The target was a DinB family protein from Micromonosporaceae: MDTTSLRQGYAELIAEARRGGFGQPPAGEWSAEQIIAHVAANDELLAETTEHVLSGNRRAYYNHDAVDTAKLTEIVAAHGNLEALTDWLEKTSSRLVELAGRLDEKMPTMVHTTIRDGDLTRVDQPWPWPRAIKVQAGHHLPAHLAQLRALRV

The starting design was a 64-residue minibinder: MKIDFKNLTEEEFQEILKAIEDASEEEILALFKPGKYQAISQSEIIFMAVLWLALENRDFKKEQ

Backbone model:
Amino acid sequence: MDTTSLRQGYAELIAEARRGGFGQPPAGEWSAEQIIAHVAANDELLAETTEHVLSGNRRAYYNHDAVDTAKLTEIVAAHGNLEALTDWLEKTSSRLVELAGRLDEKMPTMVHTTIRDGDLTRVDQPWPWPRAIKVQAGHHLPAHLAQLRALRV
Amino acid sequence: MKIDFKNLTEEEFQEILKAIEDASEEEILALFKPGKYQAISQSEIIFMAVLWLALENRDFKKEQ
């Protein structure tokens, strides 16, 4: 499938993260580091699912480990700083872009997709997998770019 | 729109998804334009991602 929008979304987010200048988040919201850790961790989940789709398997997608704040805190600590997290994002995004490019946008492959917001389940059903990649490019990355920009001081 | 994303129950959320099932892409985009949001909570980002997934699923079904 065409990956132009996906690549552009990652390039913009990475460039913003590398500019720096982020302040403290509002109480209960993610820091710049946690936002980048979330996007990179989610790339690994998306890439794993995409690999299984390409090999003829349909492993479920579950966002929990990418949105769990305790997990994100551990990821941030393990990488040490925003620069290291952003370097990791560059690698995870490059892998996802490569795999997504191998998808047929018209393939009928459904992936059971579970999306949680804390303890609340928002999605728990099969979803056409190429369309999940389109949502990553068209909405999810732009939303996190806006979220990151809101932290700039 | 006055959605309290943090206090939205699963039942209310599914009702919203059902209510937009027949909405045009233009109607959905008019309510939730990306890039005009100044401060986005995680609950709002999740809600918007799910709305976009629902729209893409409808378009995919039409193309099959």
């Amino acid at each position: 499938m065409d990956t132009t929008s996906l690549r552009q979304g990652y390039a913009e987010l990475i460039a913003e993260a590398r500019r720096g200048g982020f302040g403290q988040p509002p109480a209960g919201e993610w820091s710049a580091e946690q936002i980048i850790a979330h996007v990179a961790a989610n790339d690994e989940l998306l890439a794993e699912t995409t690999e299984h789709v390409l090999s003829g398997n349909r492993r479920a997608y579950y966002n929990h480990d990418a949105v769990d704040t305790a997990k994100l805190t551990e990821i941030v600590a393990a990488h040490g700083n925003l620069e290291a997290l952003t370097d990791w994002l560059e690698k995870t995004s490059s892998r996802l872009v490569e795999l997504a490019g191998r998808l047929d946008e018209k393939m009928p492959t459904m992936v059971h997709t579970t999306i949680r917001d804390g303890d609340l389940t928002r999605v728990d059903q099969p979803w056409p997998w190429p369309r999940a990649i389109k949502v990553q490019a068209g909405h999810h990355l732009p939303a996190h770019l806006a979220q990151l920009r809101a932290l700039r001081v | 729109m006055k959605i309290d994303f943090k206090n939205l129950t699963e039942e209310e959320f599914q009702e919203i998804l059902k209510a937009i099932e027949d909405a045009s892409e233009e109607e959905i985009l008019a309510l939730f334009k990306p890039g005009k949001y100044q401060a986005i909570s995680q609950s709002e980002i999740i809600f918007m991602a799910v709305l976009w997934l629902a729209l893409e699923n409808r378009d995919f079904k039409k193309e099959q």

The binder laid its third helix across a largely nonpolar site formed by the target's Ile115, Val123, Trp127, Val135 and Ala143, with His139, Arg131 and Lys134 alongside. The binder's first helix and the loop before it met a target strand at Thr121 and Arg122. All structures and outcomes here were computed by a structure prediction model, and none was tested experimentally.

The first variant combined F13H, L53Q and F60L. Phe13 had rested on the target's Arg122, Leu53 on Trp127, Ala132 and Val135, and Phe60 on a patch including Pro108, Pro128 and Arg131. It was predicted to bind far worse, with no reliable placement on the target. Polar glutamine among nonpolar neighbors was a plausible cause, although any of the three substitutions could have contributed.

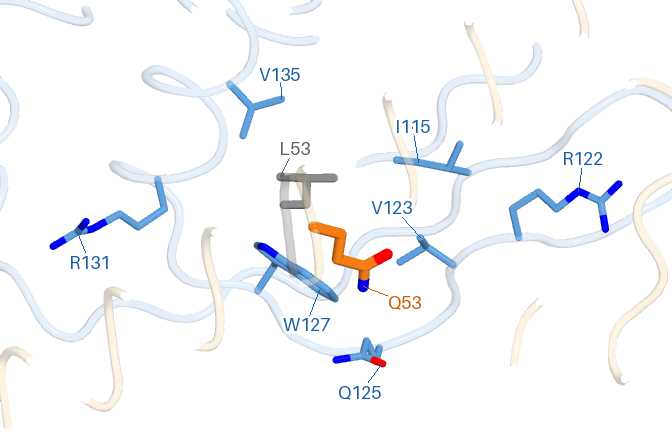
L53Q overlaid on the earlier pose near the target's Trp127 and Val135, with the old side chain gray, the new one orange and target residues blue. Only one of the repeated predictions is pictured each time, with dashes for its possible hydrogen bonds; the description keeps to bonds found in a majority of the models.

E63S removed a glutamate that formed a salt bridge with the target's Arg131. Predicted binding stayed about the same, and the starting sequence remained the working design. Ser63 hardly reached Arg131, but the binder's Asp59 took up a salt bridge with it, perhaps compensating.

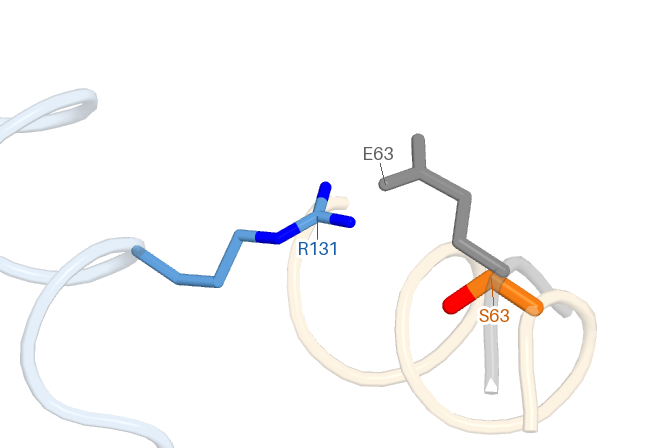
E63S beside the target's Arg131.

Next came E10Q, I45Y and I46F. Glu10 had lain against the target's Thr121, Ile45 against Ala143, His144 and Gln147, and Ile46 against Asp117. This variant came out far behind in the prediction and could not be placed with confidence. The two aromatic rings may have been too bulky where the helix met the target.

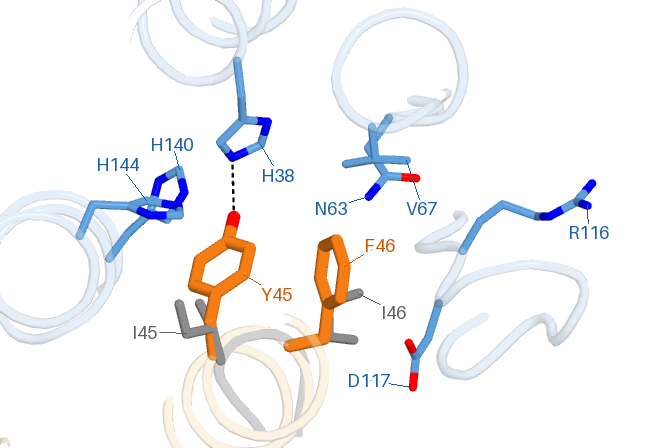
I45Y and I46F among target residues including Asp117, His140 and His144.

E10Q was then tried alone, replacing the acid beside the target's Thr121 with an amide. It was predicted to bind far better and became the working design. Gln10 hydrogen-bonded to the backbone of Thr121 and Arg122, and also packed against Arg122 and made a further hydrogen bond to it. An amide can donate hydrogen bonds as well as accept them, which probably suited this strand better than a carboxylate. The result also pointed to the aromatic substitutions as the trouble in the preceding variant.

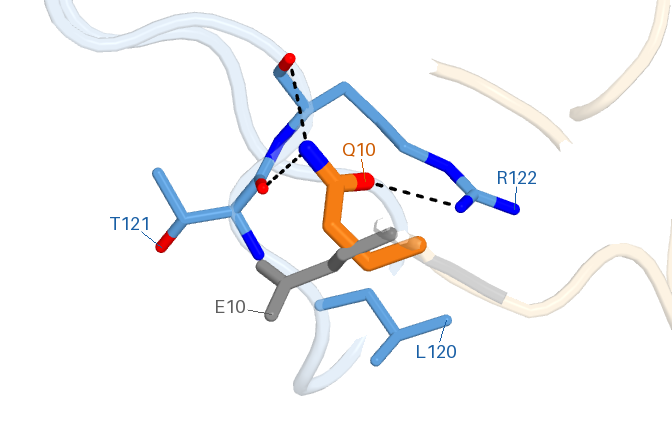
E10Q with the target's Leu120, Thr121 and Arg122.

A39G, S43D and A54G followed. Ala39 had no lasting target contact, Ser43 had hydrogen-bonded to the target's Asp117, and Ala54 had only grazed Trp127. Predicted binding was far worse, and no dependable pose emerged. Asp43 may have been repelled by Asp117, or the glycines may have loosened the loop and helix.

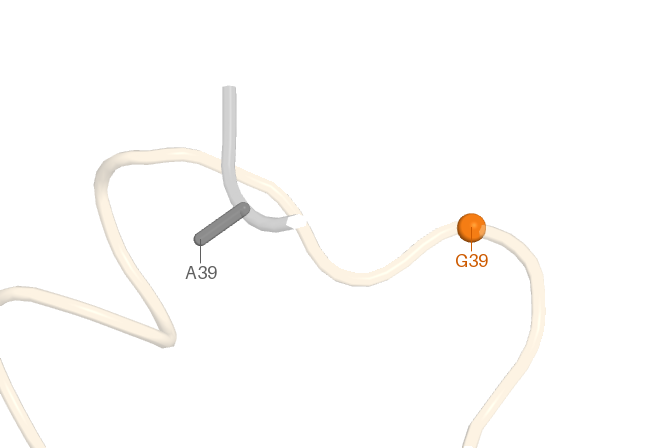
A39G overlaid on the earlier pose, with no target residue near enough to draw.

Another variant carried K6V, A49G and E63D. Lys6 had brushed the target's Gly28, Ala49 had lightly touched Val135 and His140, and Glu63 had paired with Arg131. It came out behind in the prediction. Val6 made no steady contact, the Gly49 backbone hydrogen-bonded to His139, and Asp63 kept the salt bridge, while the binder's Asn57 left the target's Pro128. Glycine may have destabilized the helix, but its effect was not isolated.

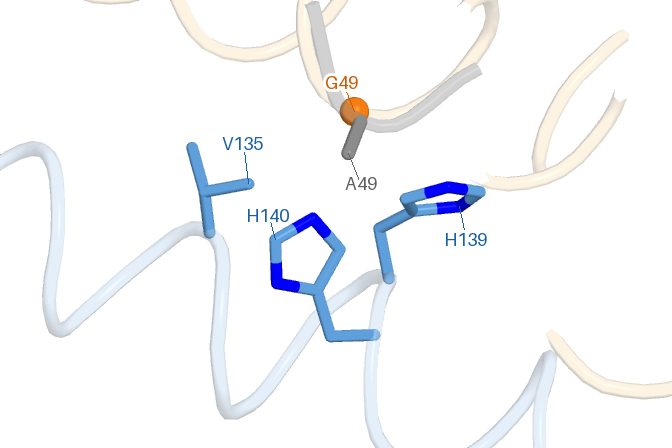
A49G near the target's Val135, His139 and His140.

F5M, Q10R and L53F altered a marginal contact with the target's Arg122, the hydrogen bonds to that strand, and the packing on Trp127, Ala132 and Val135, respectively. The variant was predicted to bind far worse and lacked a credible pose. Arg10 would have put a positive charge beside Arg122, and Phe53 may have overfilled the leucine's space.

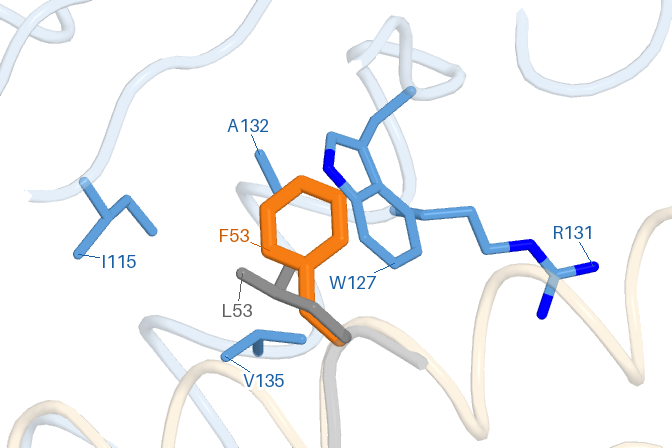
L53F among the target's Ile115, Trp127, Ala132 and Val135.

In the variant with I40E, S41Y and W52L, the original Ile40 and Ser41 had just reached the target's Gln147 and Glu29, while Trp52 had lain on Val135 and His139. The prediction put it far behind, with its position unresolved. Losing the aromatic face at position 52 could have mattered, as could adding charge and bulk to the loop.

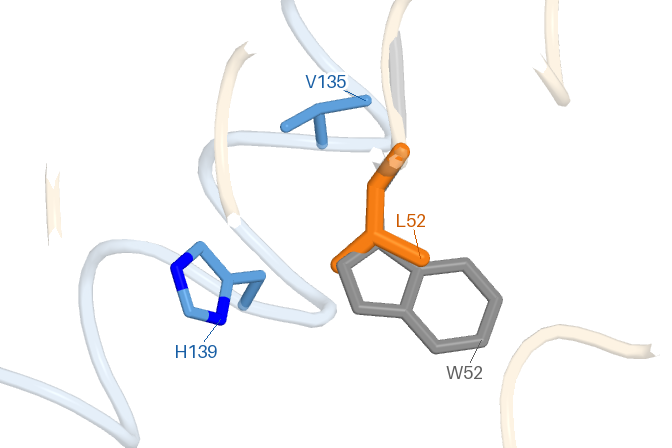
W52L beside the target's Val135 and His139.

S41E, Q42D and L53V were tested together. Ser41 had skimmed the target's Glu29, Gln42 had packed on Trp30 and hydrogen-bonded through its backbone to Glu29, and Leu53 had sat against Trp127, Ala132 and Val135. Binding was predicted to be far worse, with no trustworthy pose. Two new acids near Glu29 probably brought repulsion, and valine is shorter than leucine and less comfortable in a helix.

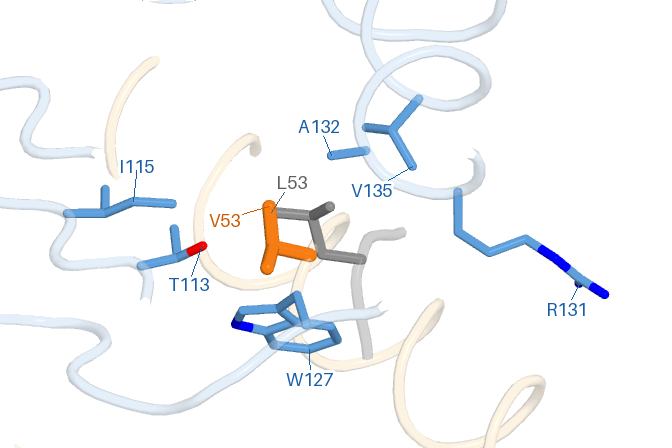
L53V overlaid on the earlier pose near the target's Trp127, Ala132 and Val135.

The next variant combined S41T, F47I and W52F. Ser41 had made only glancing contact with the target's Glu29, Phe47 had no stable contact, and Trp52 had covered Val135 and His139. It came out ahead in the prediction and became the working design. Thr41 packed on Glu29, Ile47 reached Arg122, and Phe52 retained both of the tryptophan's partners. The binder's Glu25 now packed against and hydrogen-bonded to the target's His139, and its Met48 met Ala143, although Gln10 and Gln14 gave up some contact with Arg122. A closer overall fit was a likely reason, but this variant could not apportion the credit.

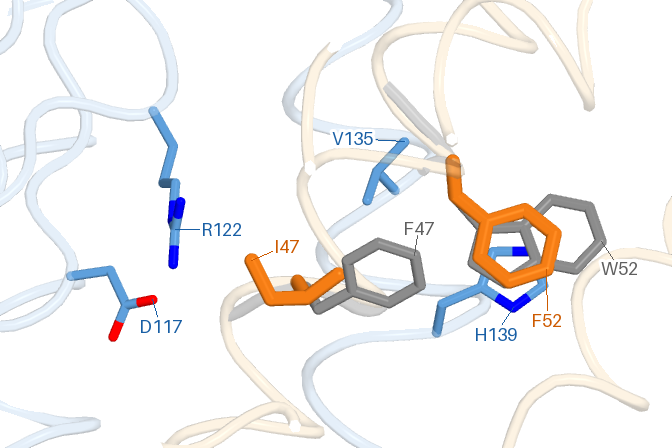
W52F and F47I with the target's Asp117, Arg122, Val135 and His139.

Q42K, I46L and A49Y came next. Gln42 had contacted the target's Glu29, Trp30 and Gln147, Ile46 had packed on Asp117, and Ala49 had scarcely reached Val135 and His140. This variant was predicted to bind better, and all three substitutions entered the working design. Lys42 kept the Glu29 and Trp30 contacts and hydrogen-bonded to the backbone of Gly28 in place of Gln147. Leu46 stayed on Asp117, while Tyr49 packed on Ile115, Val135 and His140. The ring appeared to fill space that alanine had left empty, and lysine's charge may have suited the acidic loop, though neither was tested alone.

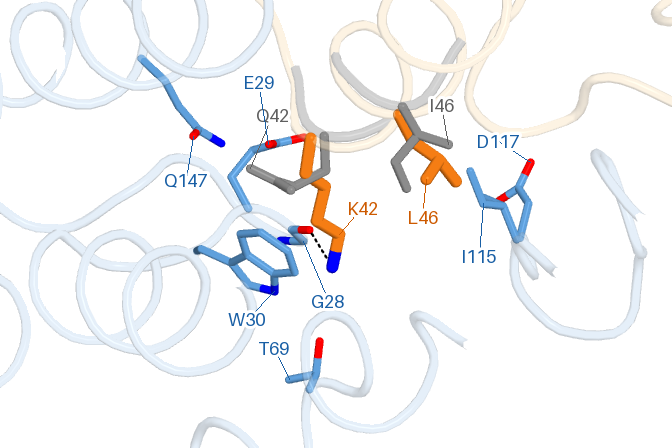
Q42K and I46L with target residues including Gly28, Glu29, Trp30 and Asp117.

F52W restored tryptophan where phenylalanine had packed on the target's Val135 and His139. It fell behind the working design in the prediction. Trp52 touched the same residues, but the binder's Glu25 lost its contact with His139. The smaller ring seemed to fit this setting better, though the lost contact was not necessarily the reason.

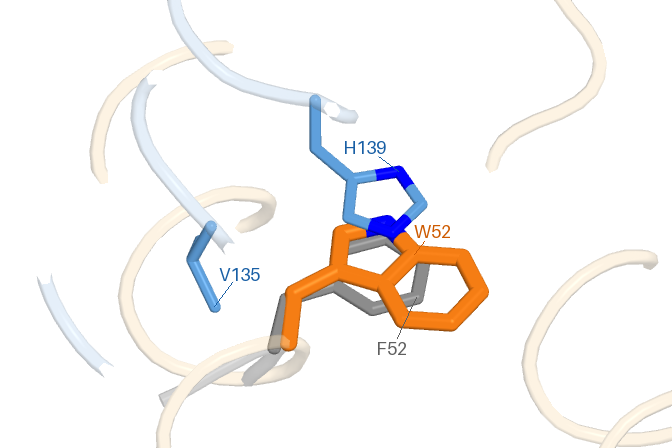
F52W beside the target's Val135 and His139.

Q38A shortened a loop residue with no consistent target contact. The prediction was essentially unchanged, so the working design stood. Ala38 stayed off the target too, suggesting that this side chain contributed little.

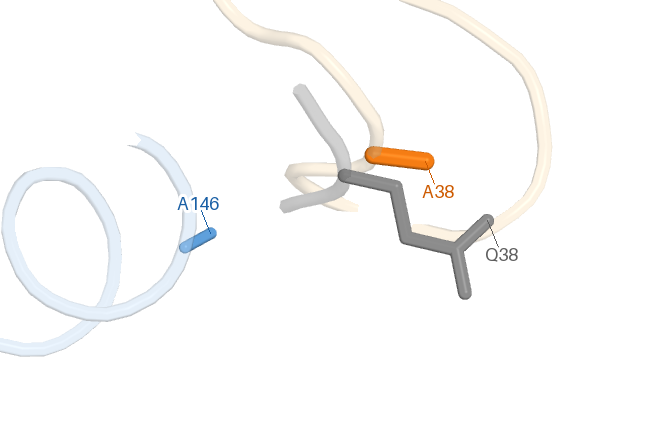
Q38A near the target's Ala146.

E25T replaced the glutamate that packed against and hydrogen-bonded to the target's His139. The variant came out about level in the prediction and was not kept. Thr25 only brushed His139. The hydrogen bond therefore looked dispensable, and its loss was unlikely to explain the F52W result by itself.

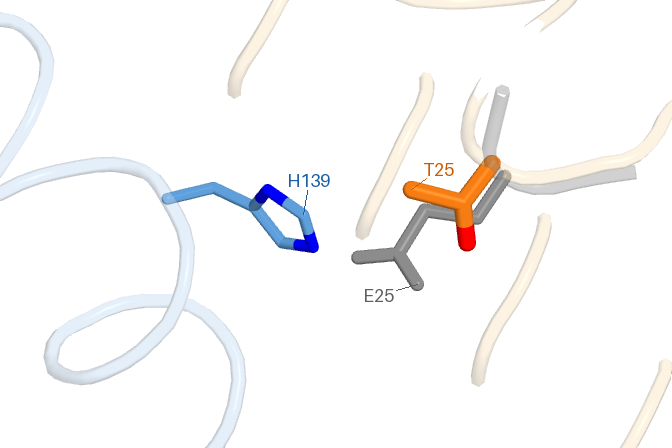
E25T beside the target's His139.

E15A, L17F and S43T changed three residues that had no steady target contact in the working design. The combination was predicted to bind worse. Ala15 remained clear of the target, Phe17 packed on Val123, Gln125 and Trp127, and Thr43 grazed Asp117. However, the binder's Leu8 and Thr9 lost their backbone hydrogen bonds to the target's Arg122, which may have outweighed the added packing.

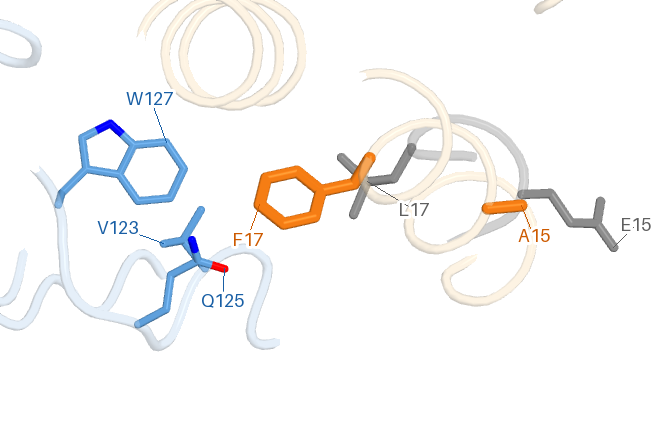
L17F and E15A, with the target's Val123, Gln125 and Trp127.

F13I, A39V and K42G were made together. Phe13 had packed on the target's Arg122, Ala39 had lightly touched Ala150, and Lys42 had engaged Gly28, Glu29 and Trp30. The variant came out far behind in the prediction, without a convincing pose. Removing side chains that supported two separate parts of the interface may have been too much to absorb.

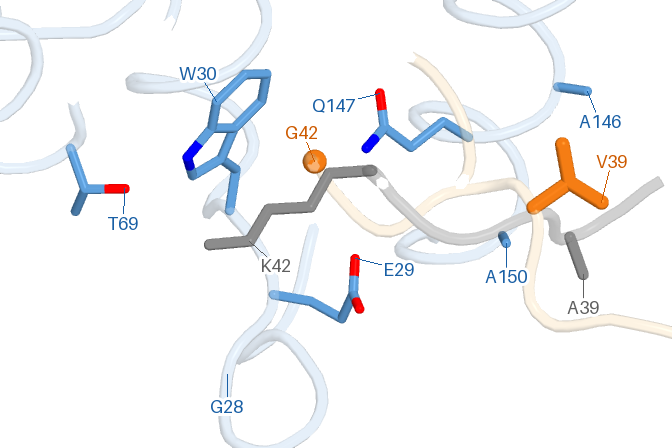
K42G and A39V overlaid on the earlier pose, with target residues including Glu29, Trp30 and Ala150.

Y37K replaced a loop tyrosine that just reached the target's Ala146. Predicted binding hardly moved, and the substitution was not retained. Lys37 found no regular partner, consistent with a position outside the main interface.

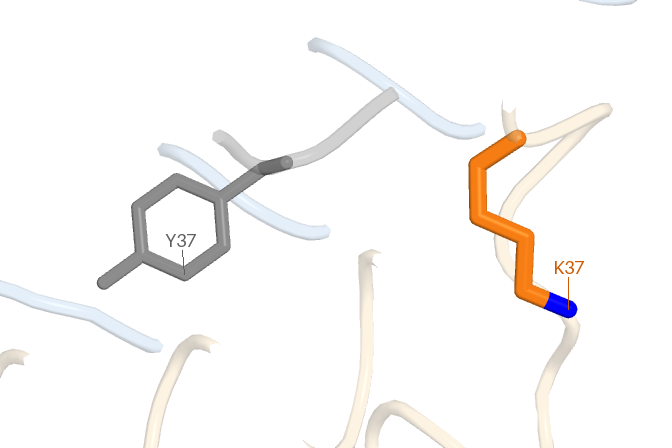
Y37K with the old binder overlaid on the new pose and no target residue near enough to draw.

L17F and S43T returned with I20V, all at positions without a persistent target contact. This variant was predicted to bind about as well as the working design, which stayed in place. Phe17 packed on the target's Trp127, Val20 made no steady contact, and Thr43 skimmed Asp117. The binder's Val50 and Phe60 lost packing on Arg122 and Arg131, respectively, but Leu8 and Thr9 kept their hydrogen bonds. Either E15A had hurt the earlier combination or I20V compensated here.

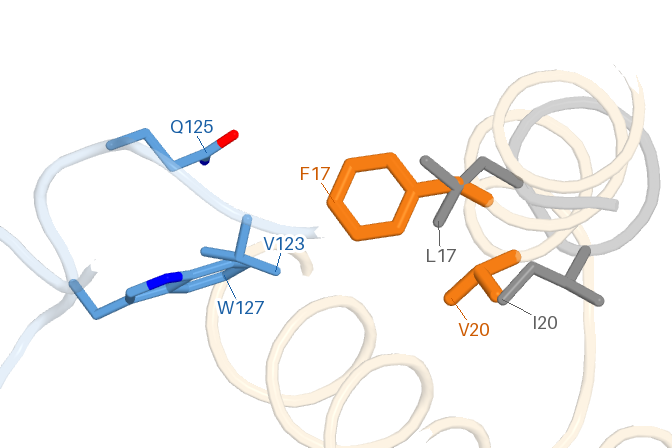
L17F and I20V, with the target's Val123, Gln125 and Trp127.

Y37F, Q38N and F60L formed another variant. Tyr37 had grazed the target's Ala146, Gln38 had no steady partner, and Phe60 had packed on Pro108, Pro128 and Arg131. It was predicted to bind worse. Neither new loop residue held a contact, and Leu60 kept Pro128 and Arg131 but lost Pro108. Since other substitutions at positions 37 and 38 had been neutral, the smaller side chain at 60 was the likeliest cause.

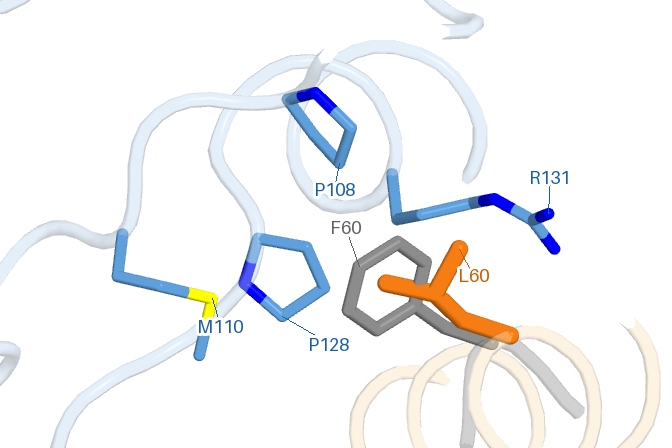
F60L among the target's Pro108, Met110, Pro128 and Arg131.

The best design overall carried E10Q, S41T, Q42K, I46L, F47I, A49Y and W52F. It had a confidently modelled interface and was predicted to bind far better than the start.

Its sequence was: MKIDFKNLTQEEFQEILKAIEDASEEEILALFKPGKYQAITKSEILIMYVLFLALENRDFKKEQ

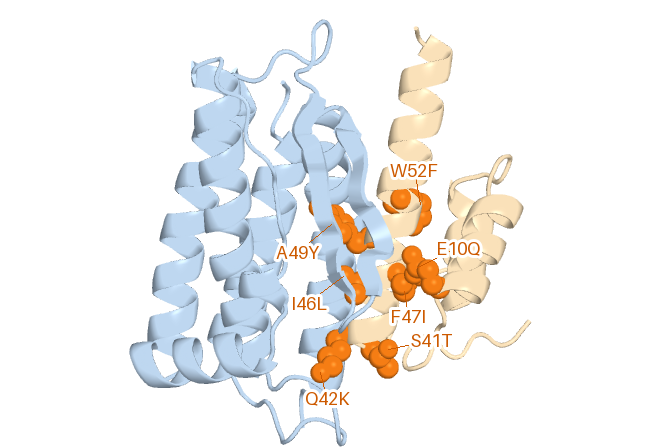
The final complex, with the target pale blue, the binder pale orange and side chains that differ from the start shown as orange spheres.

For this target, the predictions favored a helix with a well-fitted hydrophobic face: aliphatic side chains at binder positions 45, 46, 50 and 53, and aromatic rings at 49, 52 and 60. Phenylalanine was preferred to tryptophan at 52. Every variant replacing Leu53 fared far worse in the prediction, though always with other substitutions present. The clearest single gain came from an amide at position 10, which hydrogen-bonded to the target's Thr121 and Arg122, with the binder's Phe13 packed nearby. At the edges, the best design placed Lys42 against the target's Gly28 to Trp30 loop and paired Glu56 with the target's Arg131 and Lys134, while positions 25, 37, 38 and 63 tolerated substitution.

On the weaker evidence of combined substitutions, the predictions argued against acids at binder positions 41 to 43 near the target's Glu29 and Asp117, arginine at 10, aromatic rings at 45 and 46, and glycine in the binding helix.